Engineer: The target is a RinA family phage transcriptional regulator from Anaerococcus, possibly one domain of it.

Target sequence: MGNITKDLKKDRDRKRCNAIKELLEVHGINLQLIDEYKKDINEQKEKATCIRSSLSNASPFKGAVIAKDDMLIKALDKVKDLESELKATKEEVQKIKKAIKSINDSLAKSIIMRVWVYRSDSLRALANEYGISKDTVWRKSDVALLSLYKKLIK

Starting minibinder: MKVFEFLLGVPWRDIERMDRRELRALIEGLSGRQRRRLRAAVEQYEESGDVPPEVQRTLARMRYLLDEIMAA

Modelled complex:
């Protein structure tokens, strides 16, 4: 009856919050990976530079030149692959970044970024830091999560 | 373990039950970007220290296979 309808809404909202929390955790991983892609691309470019320098200094036999050419080709192909993956990751991040930017409530935005995206803080720690009740922080979190669910999943 | 169900597209219970060949095939079916995401998630959970032993066993299995596949 009324209790069944209230339980169904509570269960729906819980499932929606859980779904968006998972998406936000992946978003945090993607933000970390963007930095790692940049580092890996730089490493492969430096590797290619070292290989080219070795080739220009001389090669007394053909077999060494062929092996180093293969290494150079592999390094440059890896750069291409990493740059493509970085671009796709940046594009994926943009939609979620825009949705988070649209949150007008600065506390709600901090909750999303610190608790659900980066997982660097708990809701309890944020409540203590801001000097507000635990219930207020939990409620603002749920409201923000459901709002993001509507924007990103619905 | 919901994040792993999201990343792999299968229930966690099924992941735990896969033998080495099945789990390897699942990971090999992922793109390079998907594998990097999976590895990052596994490493994050292994480092957390709050992971139950049965979950940690499955995470270690995935990390081992990811390291092998991604090194090739």
């Amino acid at each position: 009856m009324g209790n069944i309808t209230k339980d169904l809404k509570k269960d729906r909202d819980r499932k929606r919050c859980n779904a968006i929390k998972e998406l936000l955790e992946v978003h945090g991983i993607n933000l970390q990976l963007i930095d790692e892609y940049k580092k890996d691309i730089n490493e492969q470019k430096e590797k290619a530079t070292c290989i080219r320098s070795s080739l220009s200094n001389a090669s007394p036999f053909k077999g060494a030149v062929i092996a180093k050419d293969d290494m150079l080709i592999k390094a440059l192909d890896k750069v291409k692959d990493l740059e493509s993956e970085l671009k796709a990751t940046k594009e994926e991040v943009q939609k979620i970044k825009k949705a988070i930017k649209s949150i007008n409530d600065s506390l709600a935005k901090s909750i999303i970024m610190r608790v659900w995206v980066y997982r660097s803080d708990s809701l309890r720690a944020l409540a203590n830091e801001y000097g507000i009740s635990k219930d207020t922080v939990w409620r603002k979190s749920d409201v923000a999560l459901l709002s993001l669910y509507k924007k990103l999943i619905k | 373990m919901k994040v792993f169900e999201f990343l792999l597209g299968v229930p966690w219970r099924d992941i735990e039950r896969m033998d080495r060949r099945e789990l390897r095939a699942l990971i090999e079916g992922l793109s390079g970007r998907q594998r990097r995401r999976l590895r990052a998630a596994v490493e994050q959970y292994e480092e957390s220290g709050d992971v139950p032993p049965e979950v940690q066993r499955t995470l270690a299995r995935m990390r081992y296979l990811l390291d092998e596949i991604m090194a090739a």

Analyst: Every structure and binding outcome here is computed, not measured.

Engineer: Binder A41, in helix 4, grazes target I29. By your best estimate, does A41->M strengthen, weaken or preserve binding?

Analyst: Weakens it, by this estimate. No reliable pose emerges, so the starting design remains the reference. Methionine may need more room than this spot offers.

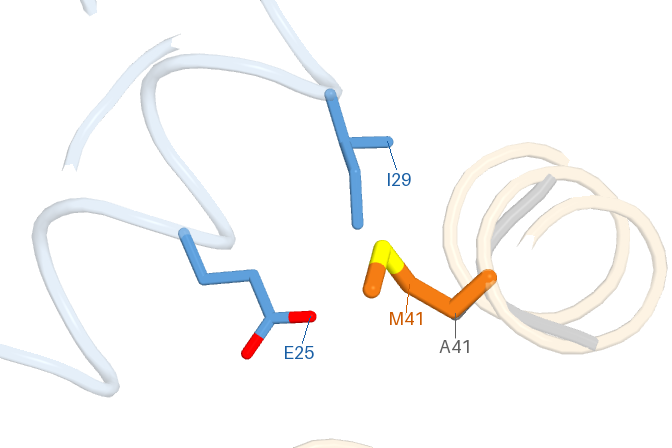
A41->M overlaid on the earlier pose near target E25 and I29, with the old side chain gray, the new one orange and target residues blue. Here and below, any dashes link polar atoms that lie close in one sampled model; the text counts only contacts that most of the models share.

Engineer: Binder R37 packs against target I29 and L33 and forms a salt bridge with E92. Is R37->Q an improvement or a regression?

Analyst: A large predicted improvement, and the new reference. Glutamine keeps the packing and trades the salt bridge for a hydrogen bond to target N30. A shorter, neutral amide probably suits this partly hydrophobic spot, even though binder E43 now lies near the like-charged target E36.

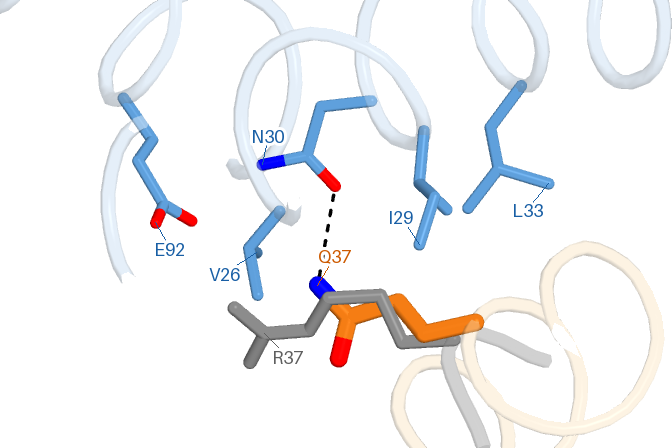
R37->Q with target V26, I29, N30, L33 and E92.

Engineer: Binder R33 packs against target E85 and A88, hydrogen-bonds to T89 and pairs with E92. Does R33->N, with Q37->E at the site we just discussed, reduce affinity?

Analyst: Yes, predicted affinity falls sharply, with no trustworthy pose. Asparagine lacks arginine's reach and charge, and glutamate brings negative charge toward an acidic surface. Either could be responsible.

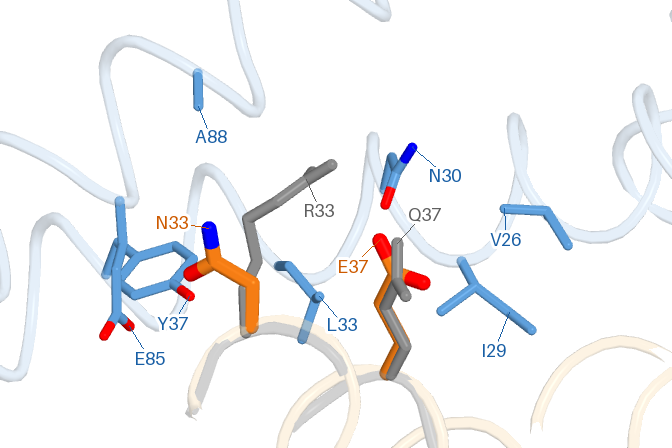
R33->N and Q37->E overlaid on the earlier pose near target N30, L33, E85 and A88.

Engineer: Binder K2, in helix 1, rests on target E22, and binder Y45 hydrogen-bonds to E25. What do you estimate for K2->R with Y45->H?

Analyst: Stronger binding, by this estimate, so both enter the reference. R2 packs against target N18 and E22 and forms a salt bridge with E22, while H45 keeps the bond to E25. Arginine's broader reach may help, but this candidate cannot separate the substitutions.

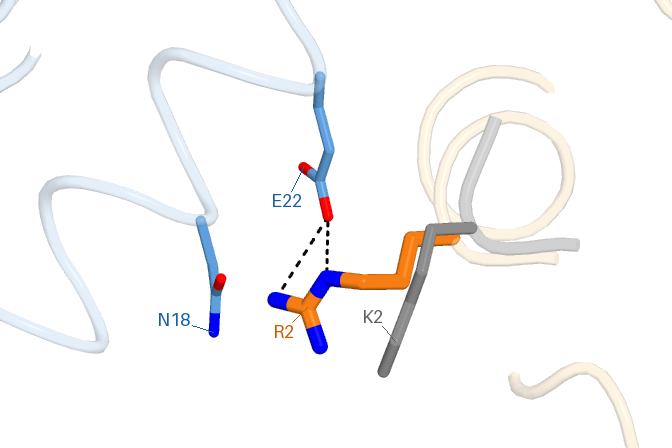
K2->R with target N18 and E22.

Engineer: Binder R39 lightly touches target E36, and H45 has that bond to E25. Is R39->K with H45->F an improvement or a regression?

Analyst: A large predicted regression. K39 makes no lasting contact, and F45 only brushes target E25. Phenylalanine cannot donate a hydrogen bond, a plausible cause, though the lysine may contribute.

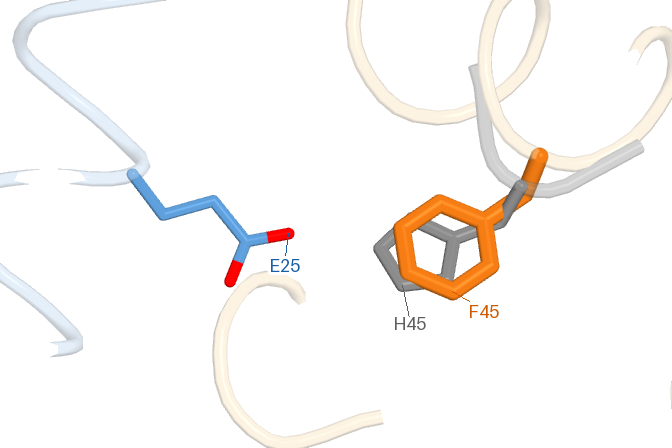
H45->F with target E25.

Engineer: Binder A40 just reaches target I29, Q32 and L33, and binder Q44 hydrogen-bonds to Q32. Does A40->I with Q44->N reduce affinity?

Analyst: No, predicted affinity rises, and this becomes the reference. I40 packs against the residues alanine only skimmed, and N44 keeps the bond, although binder R33 leaves target A88. Filling that hydrophobic patch is the likely gain, but neither substitution is isolated.

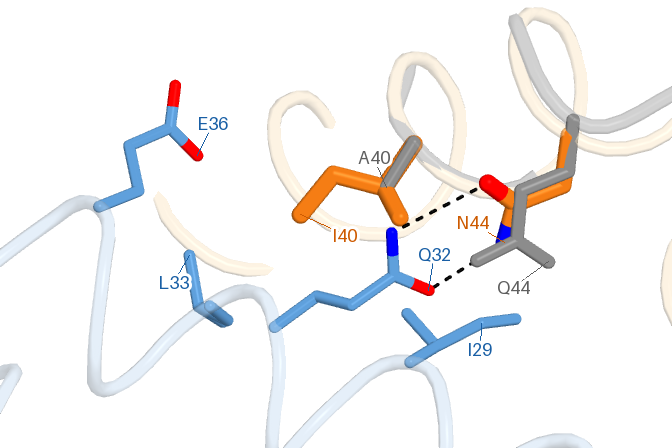
A40->I and Q44->N with target I29, Q32, L33 and E36.

Engineer: Binder F6 sits against target V26. Does F6->A strengthen, weaken or preserve binding?

Analyst: Preserves it, by this estimate, and the reference stays. A6 contacts target E22 instead. The ring apparently adds little.

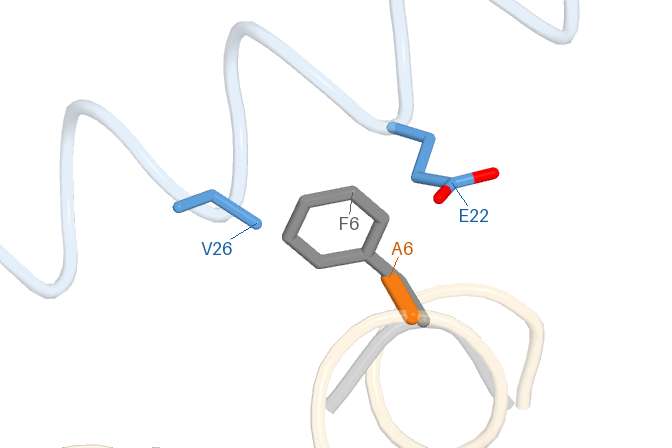
F6->A with target E22 and V26.

Engineer: Binder R36 packs against target L33 and Y37 and forms salt bridges with target E36 and D40. Binder N44 bonds to Q32. How does R36->L with N44->S compare with the reference?

Analyst: It is predicted to be far worse. Leucine keeps the packing but loses the salt bridges, and serine has no stable contact, perhaps being too short. Both polar losses could matter.

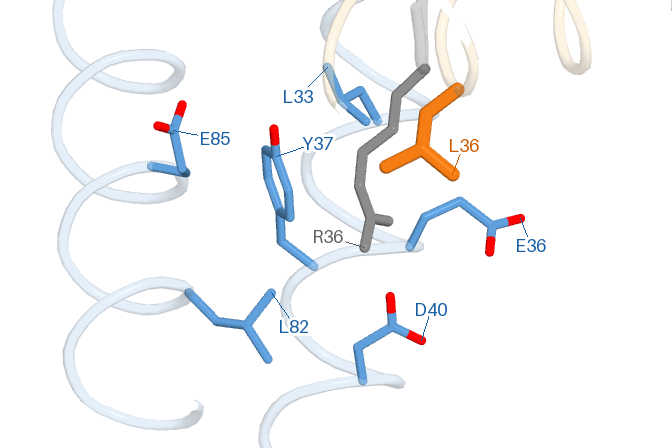
R36->L with target L33, E36, Y37 and D40.

Engineer: Back to binder F6, on target V26. Does F6->Q reduce affinity?

Analyst: No, predicted affinity holds steady, and we keep F6. Glutamine only grazes target E22 and V26. Together with the alanine result, this suggests a tolerant position.

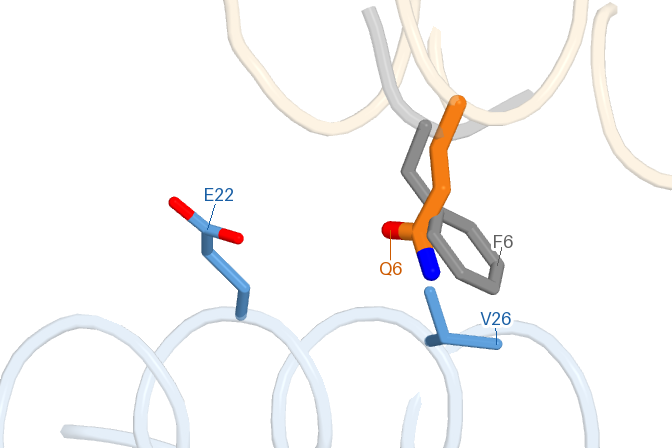
F6->Q with target E22 and V26.

Engineer: In the current reference, binder R2 rests on target N18, and A41 still skims I29. What is your estimate for R2->K with A41->M?

Analyst: Weaker predicted binding. K2 shifts to target E22, and M41 packs against I29. Methionine was unfavorable alone, so it may be the cause despite that added contact, but losing arginine could also count.

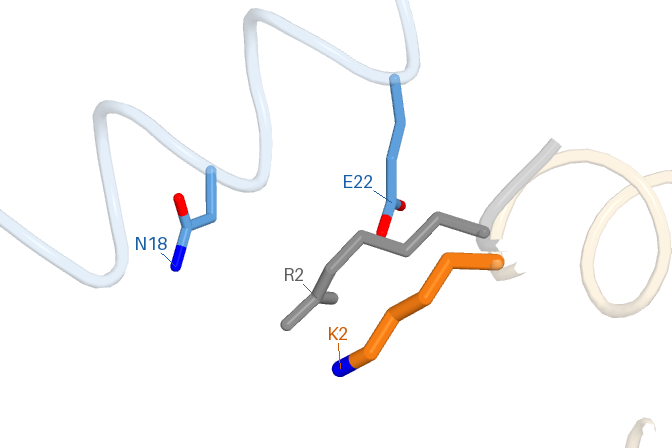
R2->K with target N18 and E22.

Engineer: Binder Q34 has no regular target contact, while I40 packs against target I29, Q32 and L33. Is Q34->S with I40->Q an improvement or a regression?

Analyst: A predicted regression. S34 stays off the target, and Q40 touches the same residues as isoleucine. Binder R33 even regains target A88, and binder R36 adds a salt bridge to E85. The contacts don't explain the drop, though a polar amide may suit that patch less well.

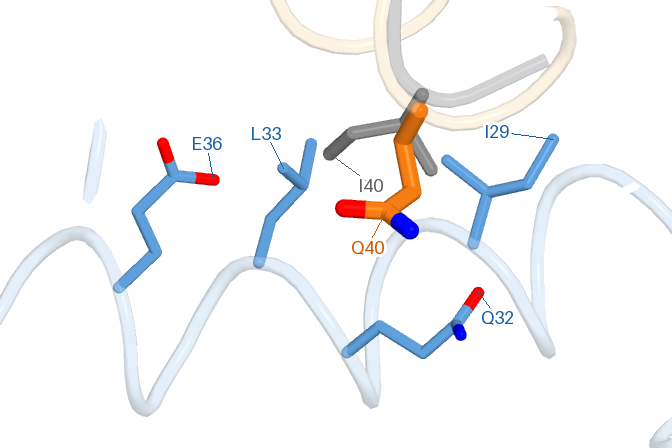
I40->Q with target I29, Q32, L33 and E36.

Engineer: Take binder I40 on that same patch and A41 at the edge of target I29. Does I40->V with A41->V reduce affinity?

Analyst: Yes, predicted affinity drops steeply. V40 keeps the same partners and V41 packs against target I29, but binder H45 loses its bond to E25. Less bulk at 40 and more at 41 may shift how the helix sits.

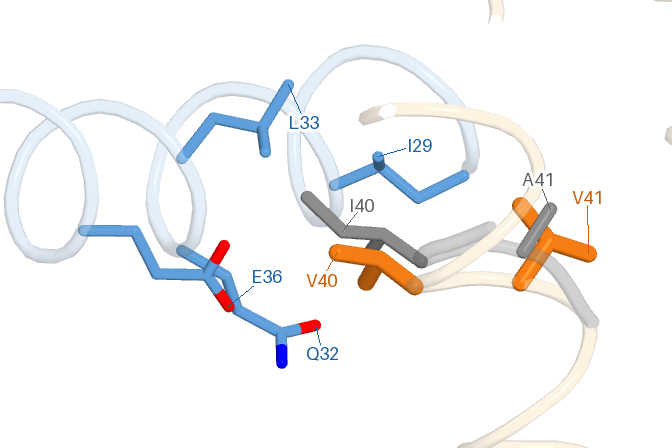
I40->V and A41->V with target I29, Q32, L33 and E36.

Engineer: Binder H45 hydrogen-bonds to target E25. Does H45->Y strengthen, weaken or preserve binding?

Analyst: Preserves it, by this estimate, so H45 stays. Tyrosine makes the same bond and also packs against E25. Either donor seems to serve, which suggests K2->R supplied the earlier gain when it came with Y45->H.

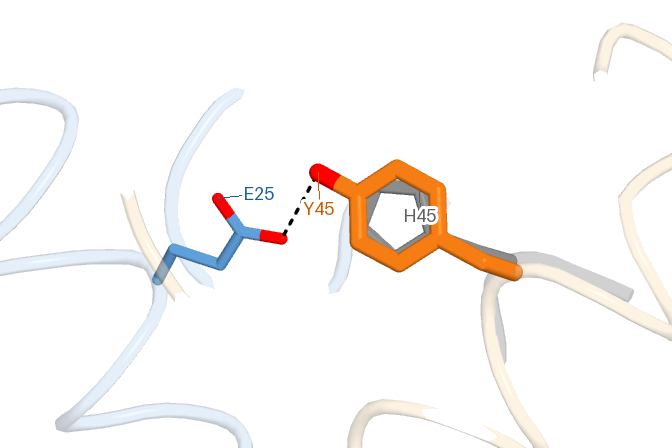
H45->Y with target E25.

Engineer: Again, binder R2 touches target N18 and A41 grazes I29. Is R2->L with A41->Y an improvement or a regression?

Analyst: A predicted regression. L2 lies against target E22 and Y41 against I29, while binder F6 gains target L23 and binder L7 gains V26. The extra packing may not offset removing a positive charge near E22 or crowding position 41.

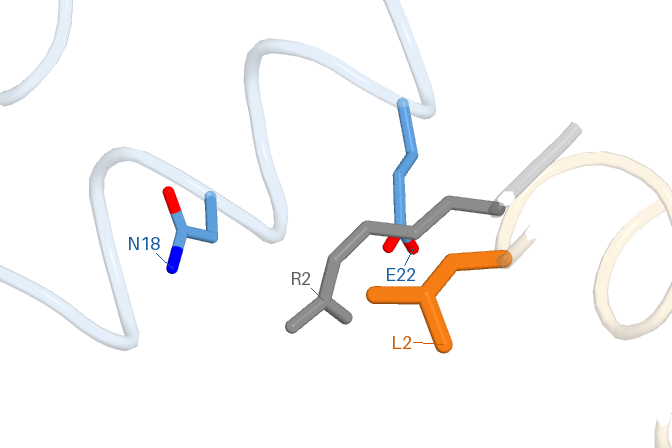
R2->L with target N18 and E22.

Engineer: Binder R36 lies against target L33 and Y37 and pairs with target E36 and D40. Does R36->E reduce affinity?

Analyst: Yes, predicted affinity falls a long way. The glutamate retains only the L33 packing and sits near the target's own E36. Repulsion replaces attraction, and this lone substitution supports a need for positive charge here, consistent with the leucine candidate.

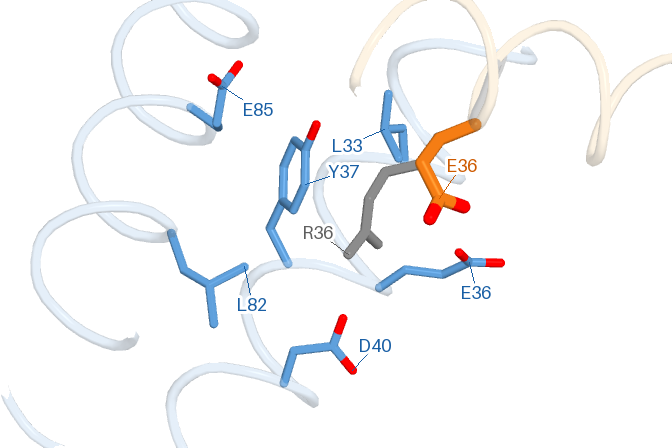
R36->E with target L33, E36, Y37 and D40.

Engineer: Binder I40 covers target I29, Q32 and L33, and A41 lightly meets I29. What do you estimate for I40->N with A41->Y?

Analyst: Much weaker predicted binding, with no dependable pose and so no contacts to interpret. A short polar residue on the hydrophobic patch and a bulky ring beside it could both hurt.

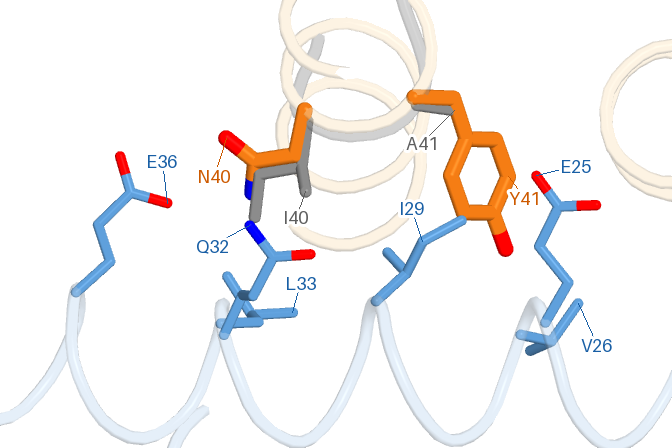
I40->N and A41->Y overlaid on the earlier pose near target I29, Q32 and L33.

Engineer: Which design comes out best overall?

Analyst: The reference carrying K2->R, R37->Q, A40->I, Q44->N and Y45->H. It has a confidently modelled interface and is predicted to bind far better than the start.

Final sequence: MRVFEFLLGVPWRDIERMDRRELRALIEGLSGRQRRQLRIAVENHEESGDVPPEVQRTLARMRYLLDEIMAA

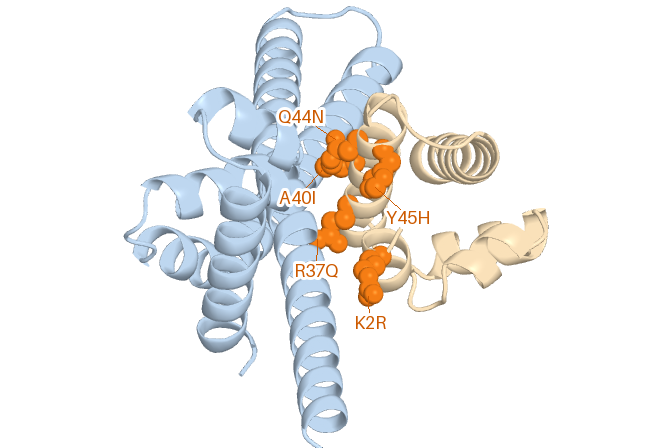
The final complex, with the target pale blue, the binder pale orange and the substituted side chains as orange spheres.

Engineer: What does this target want from a binder?

Analyst: The predictions favor a helix that covers target I29 and L33 and meets the surrounding acidic residues with positive charges and hydrogen-bond donors. Binder helix 4 carries most of this. The clearest evidence is for a neutral glutamine at 37, bonding to target N30, and an arginine at 36, pairing with target E36 and D40.

With less certainty, they favor hydrophobic isoleucine at binder position 40, an amide at 44 for target Q32, and histidine or tyrosine at 45 for target E25. Arginines at binder positions 33, 39 and 2, near target E92, E36 and N18 respectively, look worth keeping, though none was changed alone. Binder position 6 tolerates small or polar replacements.

The predictions disfavor acidic residues facing the target's carboxylates and a ring at 45 that cannot hydrogen-bond. They also favor leaving alanine at 41, since every candidate with something larger there fares worse, even when it adds packing.